# Designing a minibinder for 16S rRNA aminocarboxypropyltransferase

Target sequence: MKDFRLHIYHARQCDPKKCTGKRLKKFDLVRLHEKIHSLPKGSILLDPMAEKSLSPADSKISDMIVLDCSWNTVEEIFPKLLRRKLQHRALPYLLASNPVNFGKPFKLNSAEAFAAALYILGNKDQAEKILSKFRWGHTFLELNREPLEDYSKANNSEDIIQIQNEYI

Starting minibinder: MNFSKGSFDAREEILVKSVARQIRAKLRQMDLDDIEGFTETISLGGKDFTVTVEVLPNEDDDDNYKIVKGKIEVDGNEYLFFARIDKQ

Structure prediction before any mutation:
């Protein structure tokens, strides 16, 4: 399976030494964007409030975007994002393993969000490569092994929603 | 990335997503010109969700769609969603 192209919209508000996006860029695993117009059209946008859940049915879309910005910046930029014809998808129920939000449902950082999405889309090798850059990364897959395997075998968004109810 | 403040409750987030889905469905069934801001309460899963919808200005003066911002309040927590509603 060819690797997905990973994009982060970066609002310049994260600590450069602790920013997940900067670390991923250091290893050439993502492209950072400061302008919405540089984001590829038709990409998957990982949107926590999206109507559709990400599923294996989305595996033909090659580009994926995560927003790395504050609550206030989200309110400013989201209307602009809606004009770009992106494929908005929410990740299903998963537990964060990063030190800030360990064990909290849905509170994934950018690296965890990419890895979860890649796993669901069938590129486990790319998911593992992303997570390997963080000391806590292997814990994400250990914590979420069963739901991620079930999600990766789903047919569509509706199946994902049914599956996640088994884990809540 | 989270569009919420103060919530760590997985069931609450699932219910909030269902509330957002109901509001989107309601808006898609309306004539575009009739879509205005409103506030309403939705009861779901034993909780009351206060939904405030606001129509945002279009920067491009295109009257074939509207963008709305939805705010959902429940148990002292806030969640935001955005939707694009196109003319039929």
């Amino acid at each position: 399976m060819k690797d997905f192209r990973l994009h982060i919209y970066h609002a310049r508000q994260c600590d450069p030494k602790k920013c997940t996006g900067k670390r991923l860029k250091k290893f050439d695993l993502v492209r950072l964007h400061e302008k919405i117009h540089s984001l590829p059209k038709g990409s998957i946008l990982l949107d926590p409030m999206a109507e559709k859940s990400l599923s294996p049915a989305d595996s033909k879309i090659s580009d994926m975007i995560v927003l790395d910005c504050s609550w206030n910046t989200v309110e400013e930029i989201f209307p602009k994002l809606l004009r770009r014809k992106l494929q908005h998808r929410a990740l299903p129920y998963l537990l964060a393993s990063n030190p800030v939000n360990f064990g909290k449902p849905f509170k994934l950082n950018s690296a965890e969000a990419f890895a979860a999405a890649l796993y669901i889309l069938g590129n486990k090798d790319q998911a593992e490569k992303i997570l390997s850059k963080f000391r806590w990364g292997h814990t994400f897959l250990e914590l979420n092994r069963e739901p991620l395997e079930d999600y990766s075998k789903a047919n569509n968004s509706e199946d994902i929603i049914q599956i996640q109810n088994e884990y809540i | 990335m989270n569009f919420s403040k103060g919530s760590f409750d997985a069931r609450e987030e699932i219910l909030v997503k269902s509330v957002a889905r109901q509001i989107r469905a309601k808006l898609r069934q309306m004539d575009l010109d009739d879509i205005e801001g409103f506030t309403e309460t939705i009861s779901l899963g034993g909780k009351d969700f206060t939904v405030t919808v606001e129509v945002l200005p279009n920067e491009d003066d295109d009257d074939n769609y509207k963008i709305v911002k939805g705010k959902i309040e429940v148990d002292g927590n806030e969640y935001l969603f955005f939707a694009r509603i196109d003319k039929q």

All structures and binding effects here are computed predictions, not experimental findings.

## Trial 1

Problem: Does the binder lose predicted affinity with Phe3→His, Lys17→Asn, Ala20→Ile and Ala83→Lys?

Solution: Yes, so the starting sequence remains the working design. The more polar His3 gives up phenylalanine's packing on target Val74 and Phe78, and Asn17 loses a hydrogen bond to the target's Pro48 backbone. Lys83 gains a salt bridge to target Glu51, apparently too little compensation.

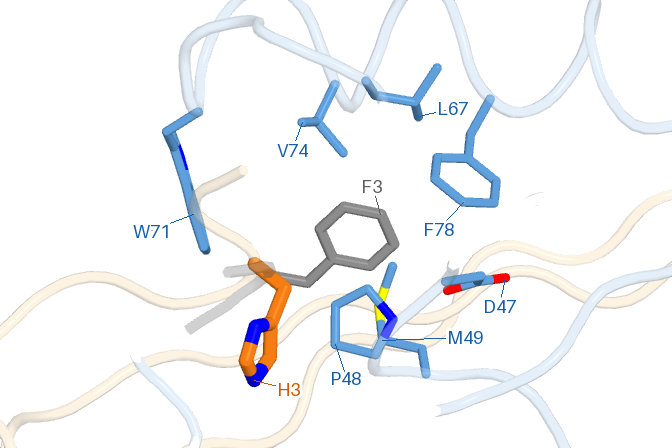
Phe3→His near target Pro48, Met49, Val74 and Phe78, with the old side chain gray, the new one orange and target residues blue. Dashes in these pictures mark polar contacts in a single prediction; some don't hold up in repeat predictions, and the text doesn't count them.

## Trial 2

Problem: Does predicted binding survive Glu13→His and Glu59→Pro intact?

Solution: Yes, it improves, and this becomes the working design. Helix residue His13 still lies against target Phe106, though glutamate's salt bridge to Lys107 is gone. Loop residue Pro59 meets target Pro79, while binder Asp60 takes over the bridge to target Arg83. Added nonpolar contact may explain the gain.

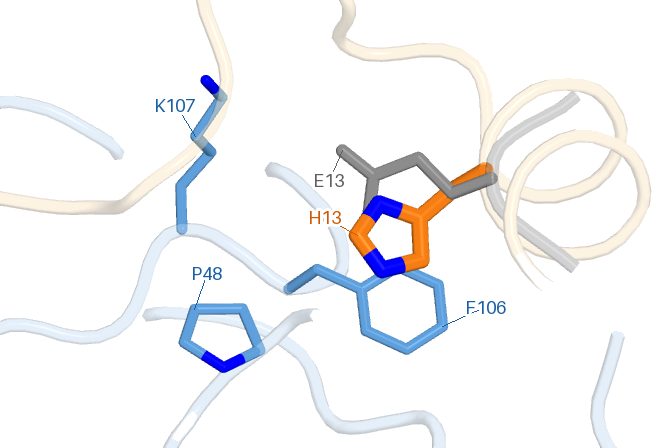
Glu13→His beside target Pro48, Phe106 and Lys107.

## Trial 3

Problem: With Gly6→Asn, Lys17→Val, Asp60→Glu and Arg84→Met, would you expect a stronger or weaker binder?

Solution: Stronger, by prediction, and all four carry forward. Where glycine made no lasting contact, Asn6 hydrogen-bonds to the target's Gly103 backbone and rests on Pro105. Glu60 keeps the bridge to target Arg83. Val17 and Met84 remove charges beside target Met49 and Leu82, plausibly suiting those nonpolar surfaces.

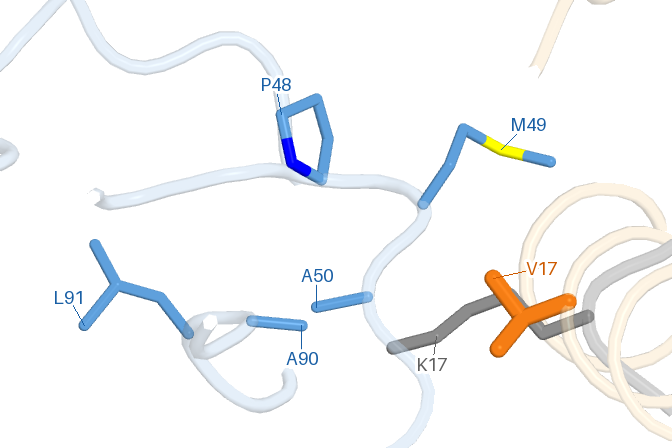
Lys17→Val near target Pro48, Met49 and Ala50.

## Trial 4

Problem: Does the variant with His13→Val, Arg21→Phe, Leu80→Gln and Met84→Leu lose predicted affinity?

Solution: Yes, a great deal, and it is dropped. Positions 13, 80 and 84 keep their partners, but polar Gln80 now faces target Trp71, which loses contact with binder Phe82. Phe21 also puts an uncharged ring against target Glu51. Either mismatch could contribute.

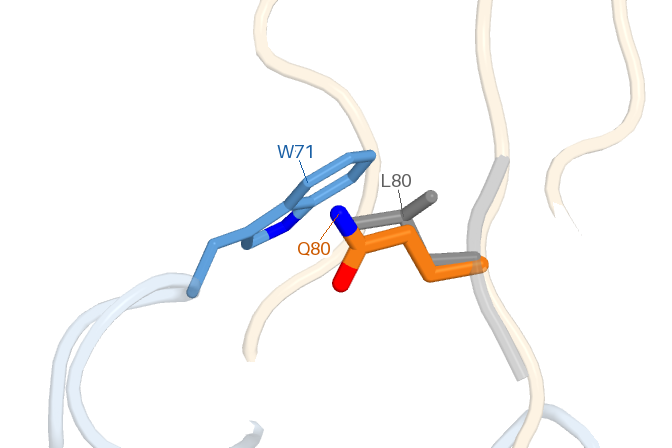
Leu80→Gln beside target Trp71.

## Trial 5

Problem: Does modelled binding come through Arg21→Phe, Arg24→Lys and Leu56→Tyr intact?

Solution: No, it weakens sharply, and the working design stands. Helix residue Lys24 preserves the hydrogen bond to the target's Met49 backbone but loses arginine's salt bridge to Glu51, which Phe21 again touches. Losing positive charge near that acid may outweigh Tyr56's new hydrogen bond to target Glu75.

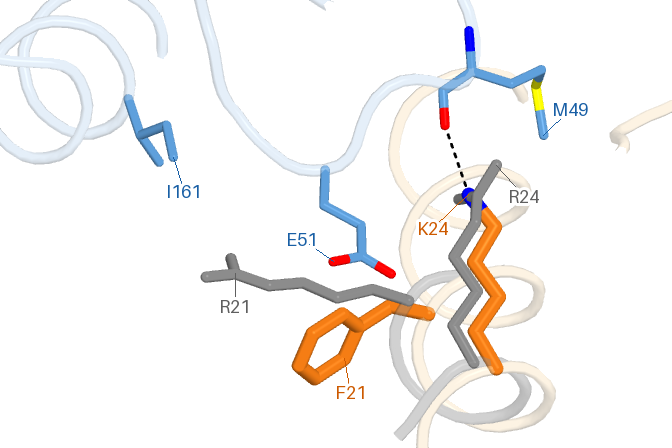
Arg24→Lys and Arg21→Phe near target Met49, Glu51 and Ile161.

## Trial 6

Problem: If Ile72→Val and Phe82→His were made, would you predict a stronger or weaker binder?

Solution: Much weaker, so neither is kept. From its strand, binder Phe82 spans target Trp71, Val74, Glu75 and Phe78; the smaller, polar histidine retains only Phe78. That seems the likelier cause, since binder Ile72 only grazed target Met49.

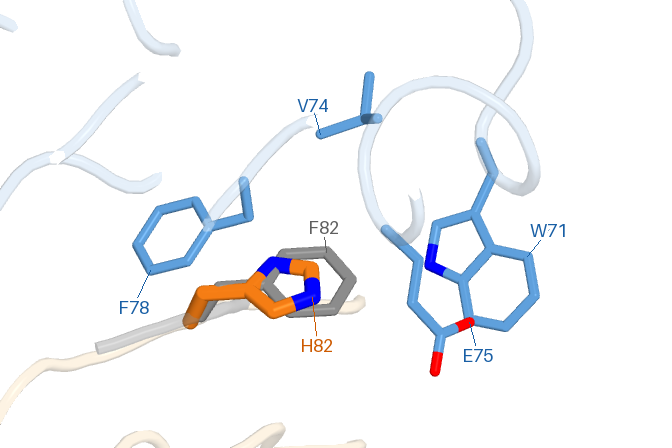
Phe82→His beside target Trp71, Val74, Glu75 and Phe78.

## Trial 7

Problem: Do Phe81→Leu and Ala83→Tyr cost predicted affinity?

Solution: Yes, and both are discarded. On the binder's fourth strand, Leu81 still meets target Met49, and Tyr83, like alanine, only brushes target Phe78. The contacts offer no clear explanation, though aromatic rings often pair well with methionine.

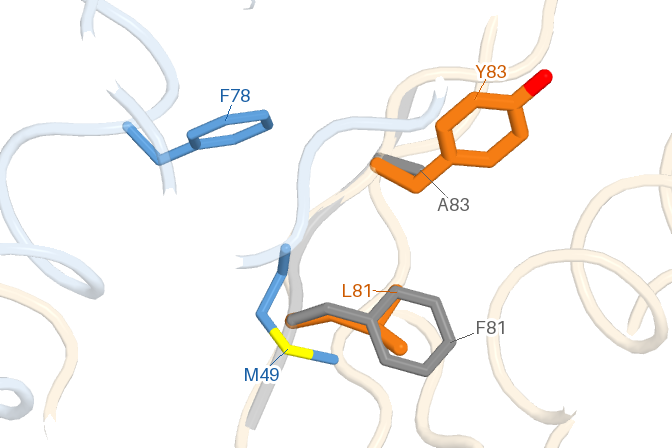
Phe81→Leu and Ala83→Tyr near target Met49 and Phe78.

## Trial 8

Problem: Is binding expected to survive His13→Met, Arg28→Leu and Lys69→Phe?

Solution: No, the prediction is far poorer, and the variant is set aside. It has no reliable bound arrangement, so its contacts are unknown. The substitutions remove binder Arg28's salt bridge to target Glu51 and Lys69's to Glu75, while altering the partner of target Phe106.

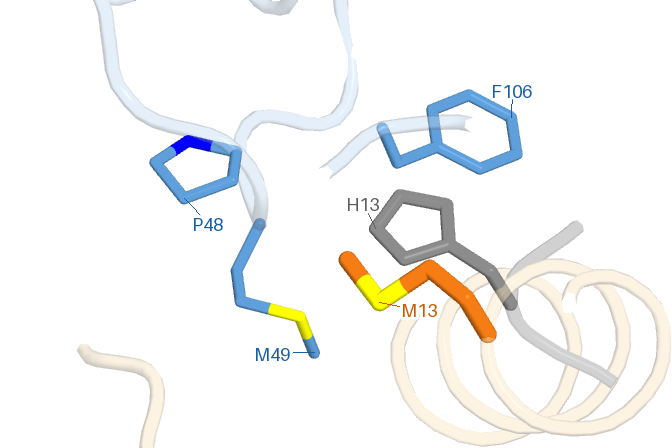
His13→Met near target Pro48, Met49 and Phe106.

## Trial 9

Problem: Would you expect Ile14→Val, Arg28→Gly and Ile67→Thr to strengthen or weaken binding?

Solution: Neither; the prediction is comparable, and the working design is unchanged. Val14 still reaches target Phe106 and Ile168. Gly28 forfeits the bridge to target Glu51, and Thr67 keeps target Pro79 but loses Phe78 and Leu82. These contacts look dispensable here, unless new packing by binder Ala10 and Tyr65 compensates.

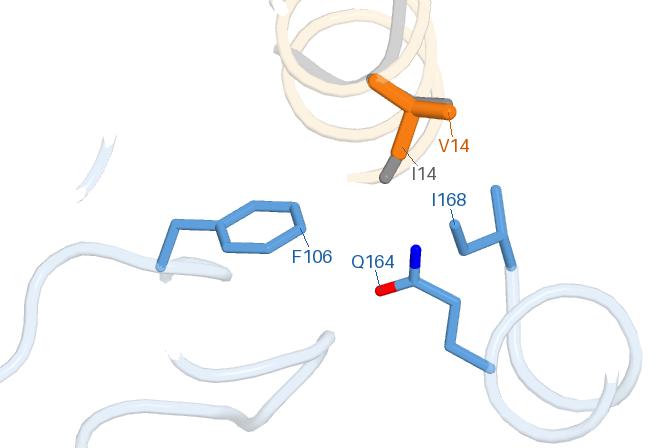
Ile14→Val near target Phe106, Gln164 and Ile168.

## Trial 10

Problem: Does the variant with Ile14→Val, Val16→Ala and Glu54→Thr lose predicted affinity?

Solution: No, it gains affinity in the model and becomes the working design. Strand residue Thr54 removes a negative charge near target Glu75, probably easing repulsion. The smaller helix residues touch less, but neighbors fill in: binder Ala10 reaches target Ile168, and binder Val17 and Tyr79 settle against target Met49. Binder Arg24 loses its bridge to target Glu51, suggesting that bridge is optional.

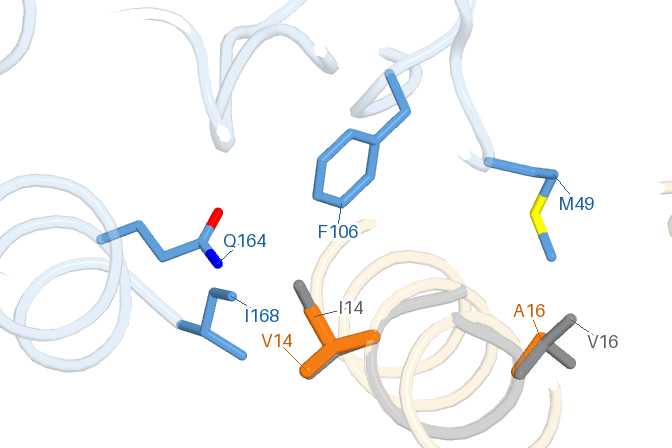
Ile14→Val and Val16→Ala near target Met49, Phe106 and Ile168.

## Trial 11

Problem: Does predicted binding withstand His13→Met, Ala16→Arg, Pro59→Tyr and Phe82→Tyr?

Solution: No, it deteriorates greatly, and nothing carries forward. The complex cannot be modelled with confidence. Larger side chains replace those facing target Met49, Pro79 and the Trp71–Phe78 patch, so crowding is possible, but no single substitution can be blamed.

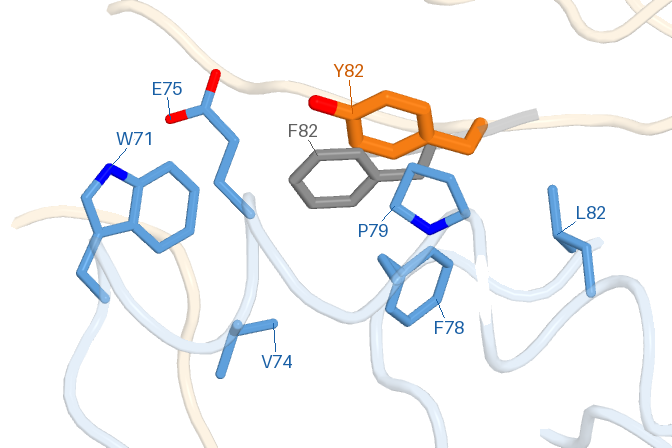
Phe82→Tyr near target Trp71, Val74, Glu75 and Phe78.

## Trial 12

Problem: Given Ala16→Glu, Arg21→Tyr, Arg24→Met and Ile67→Glu, would you predict stronger or weaker binding?

Solution: Far weaker, with no trustworthy placement, so the working design stays. Glu67 introduces charge where isoleucine lay on nonpolar target Phe78, Pro79 and Leu82. Met24 cannot supply arginine's side-chain hydrogen bond to the target's Met49 backbone. Both are plausible liabilities.

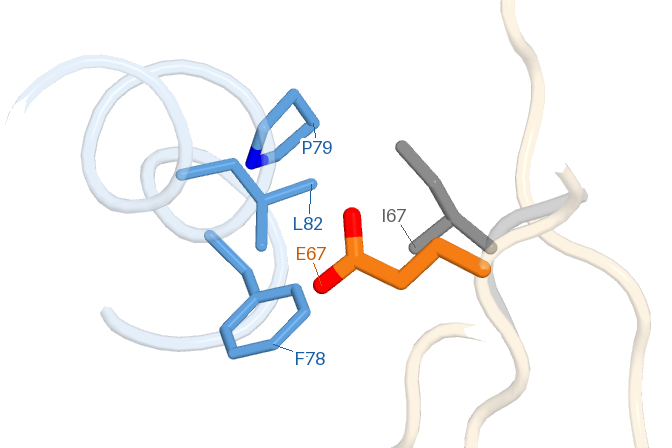
Ile67→Glu, overlaid on the earlier design's pose, near target Phe78, Pro79 and Leu82.

## Trial 13

Problem: Is predicted affinity lost with Ala10→Leu, Ala16→Leu and Arg21→His?

Solution: Yes, substantially, and the variant is dropped. Binder Ala10 nestles among target Tyr93, Pro105, Phe106 and Ile168. Leu10 loses Pro105, and binder Val17 and Tyr79 leave target Met49. The leucines may hold the helix away, although losing Arg21 near target Glu51 could also matter.

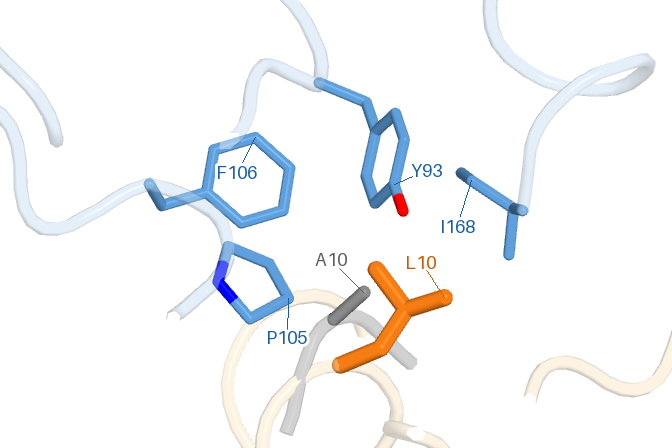
Ala10→Leu among target Tyr93, Pro105, Phe106 and Ile168.

## Trial 14

Problem: Does modelled binding survive Asn2→Ser, Ser43→Thr and Asn58→Asp intact?

Solution: Yes, it is about the same, and the working design is retained. None of the original residues touches the target steadily, and loop residue Asp58 merely skims target Pro79 and Arg83, consistent with so little effect.

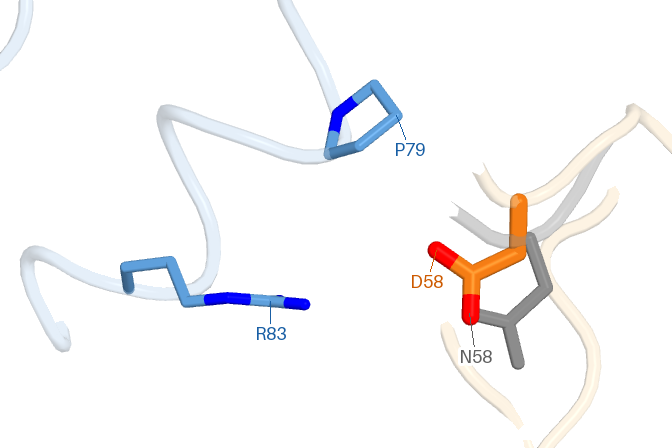
Asn58→Asp near target Pro79 and Arg83.

## Trial 15

Problem: Would His13→Asn, Arg28→Gln, Lys69→Ser and Phe82→Asn give a stronger or weaker predicted binder?

Solution: Much weaker, without a dependable bound structure, so none is kept. Losing binder Phe82's broad packing and Lys69's salt bridge to target Glu75 probably undermines the strands' grip, though the other substitutions may contribute.

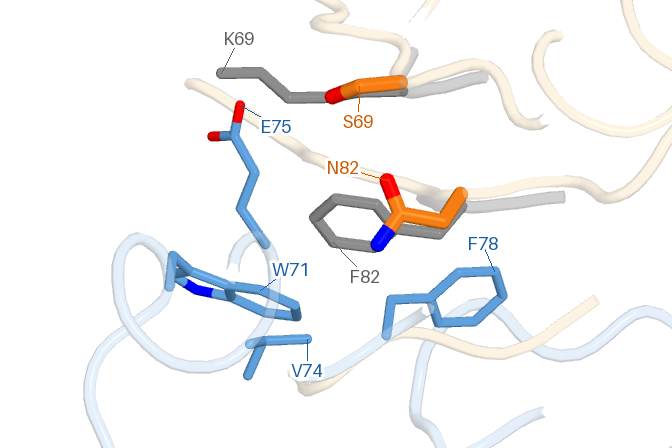
Phe82→Asn and Lys69→Ser, overlaid on the earlier design's pose, near target Trp71, Val74, Glu75 and Phe78.

## Trial 16

Problem: Does the variant with Asn6→Asp, Ala10→Val, Glu60→Ala and Phe81→Tyr lose predicted affinity?

Solution: Yes, and it is discarded. Asp6 lacks asparagine's hydrogen-bond donor and leaves target Gly103 and Pro105. Val10 loses target Phe106, and Ala60 cannot bridge to target Arg83. Tyr81 still touches target Met49, so the other losses seem likelier causes.

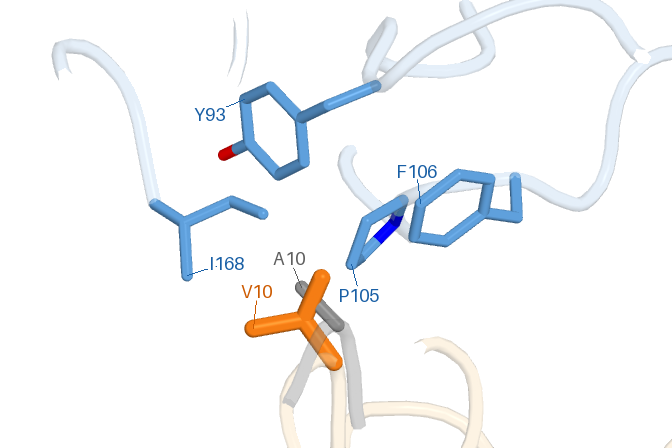
Ala10→Val among target Tyr93, Pro105, Phe106 and Ile168.

## What this target wants

The best design comes from trial 10 and also carries the substitutions of trials 2 and 3. It is predicted to bind far better than the start, with a confidently modelled interface.

Final minibinder: MNFSKNSFDAREHVLAVSVARQIRAKLRQMDLDDIEGFTETISLGGKDFTVTVTVLPNPEDDDNYKIVKGKIEVDGNEYLFFAMIDKQ

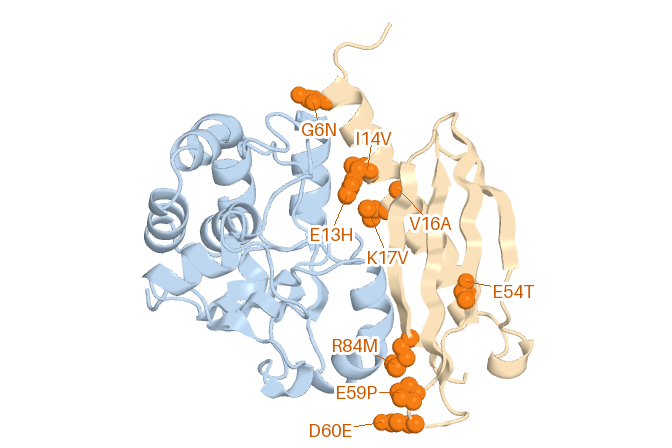
The final complex, with the target pale blue, the binder pale orange and side chains that differ from the start as orange spheres.

Because substitutions came in groups, preferences at single positions are inferences. Along the binder's helix, the predictions favor a hydrogen-bond donor at 6 for target Gly103, small alanines at 10 and 16, His13 and Val14 against target Phe106, and nonpolar Val17 against target Met49. They also favor arginine at 21 and 24, near target Glu51.

On the strands, they favor Phe82 across the target's Trp71–Phe78 patch, flanked by nonpolar Leu80, Phe81 and Met84. Binder Lys69 and loop residue Glu60 complement target Glu75 and Arg83, while binder Pro59 and Ile67 cover target Pro79.

The predictions argue against enlarging binder positions 10, 16 or 83, placing rings at 21, making 80 or 82 more polar, and putting acids at 54 or 67, beside the target's Glu75 and its nonpolar patch.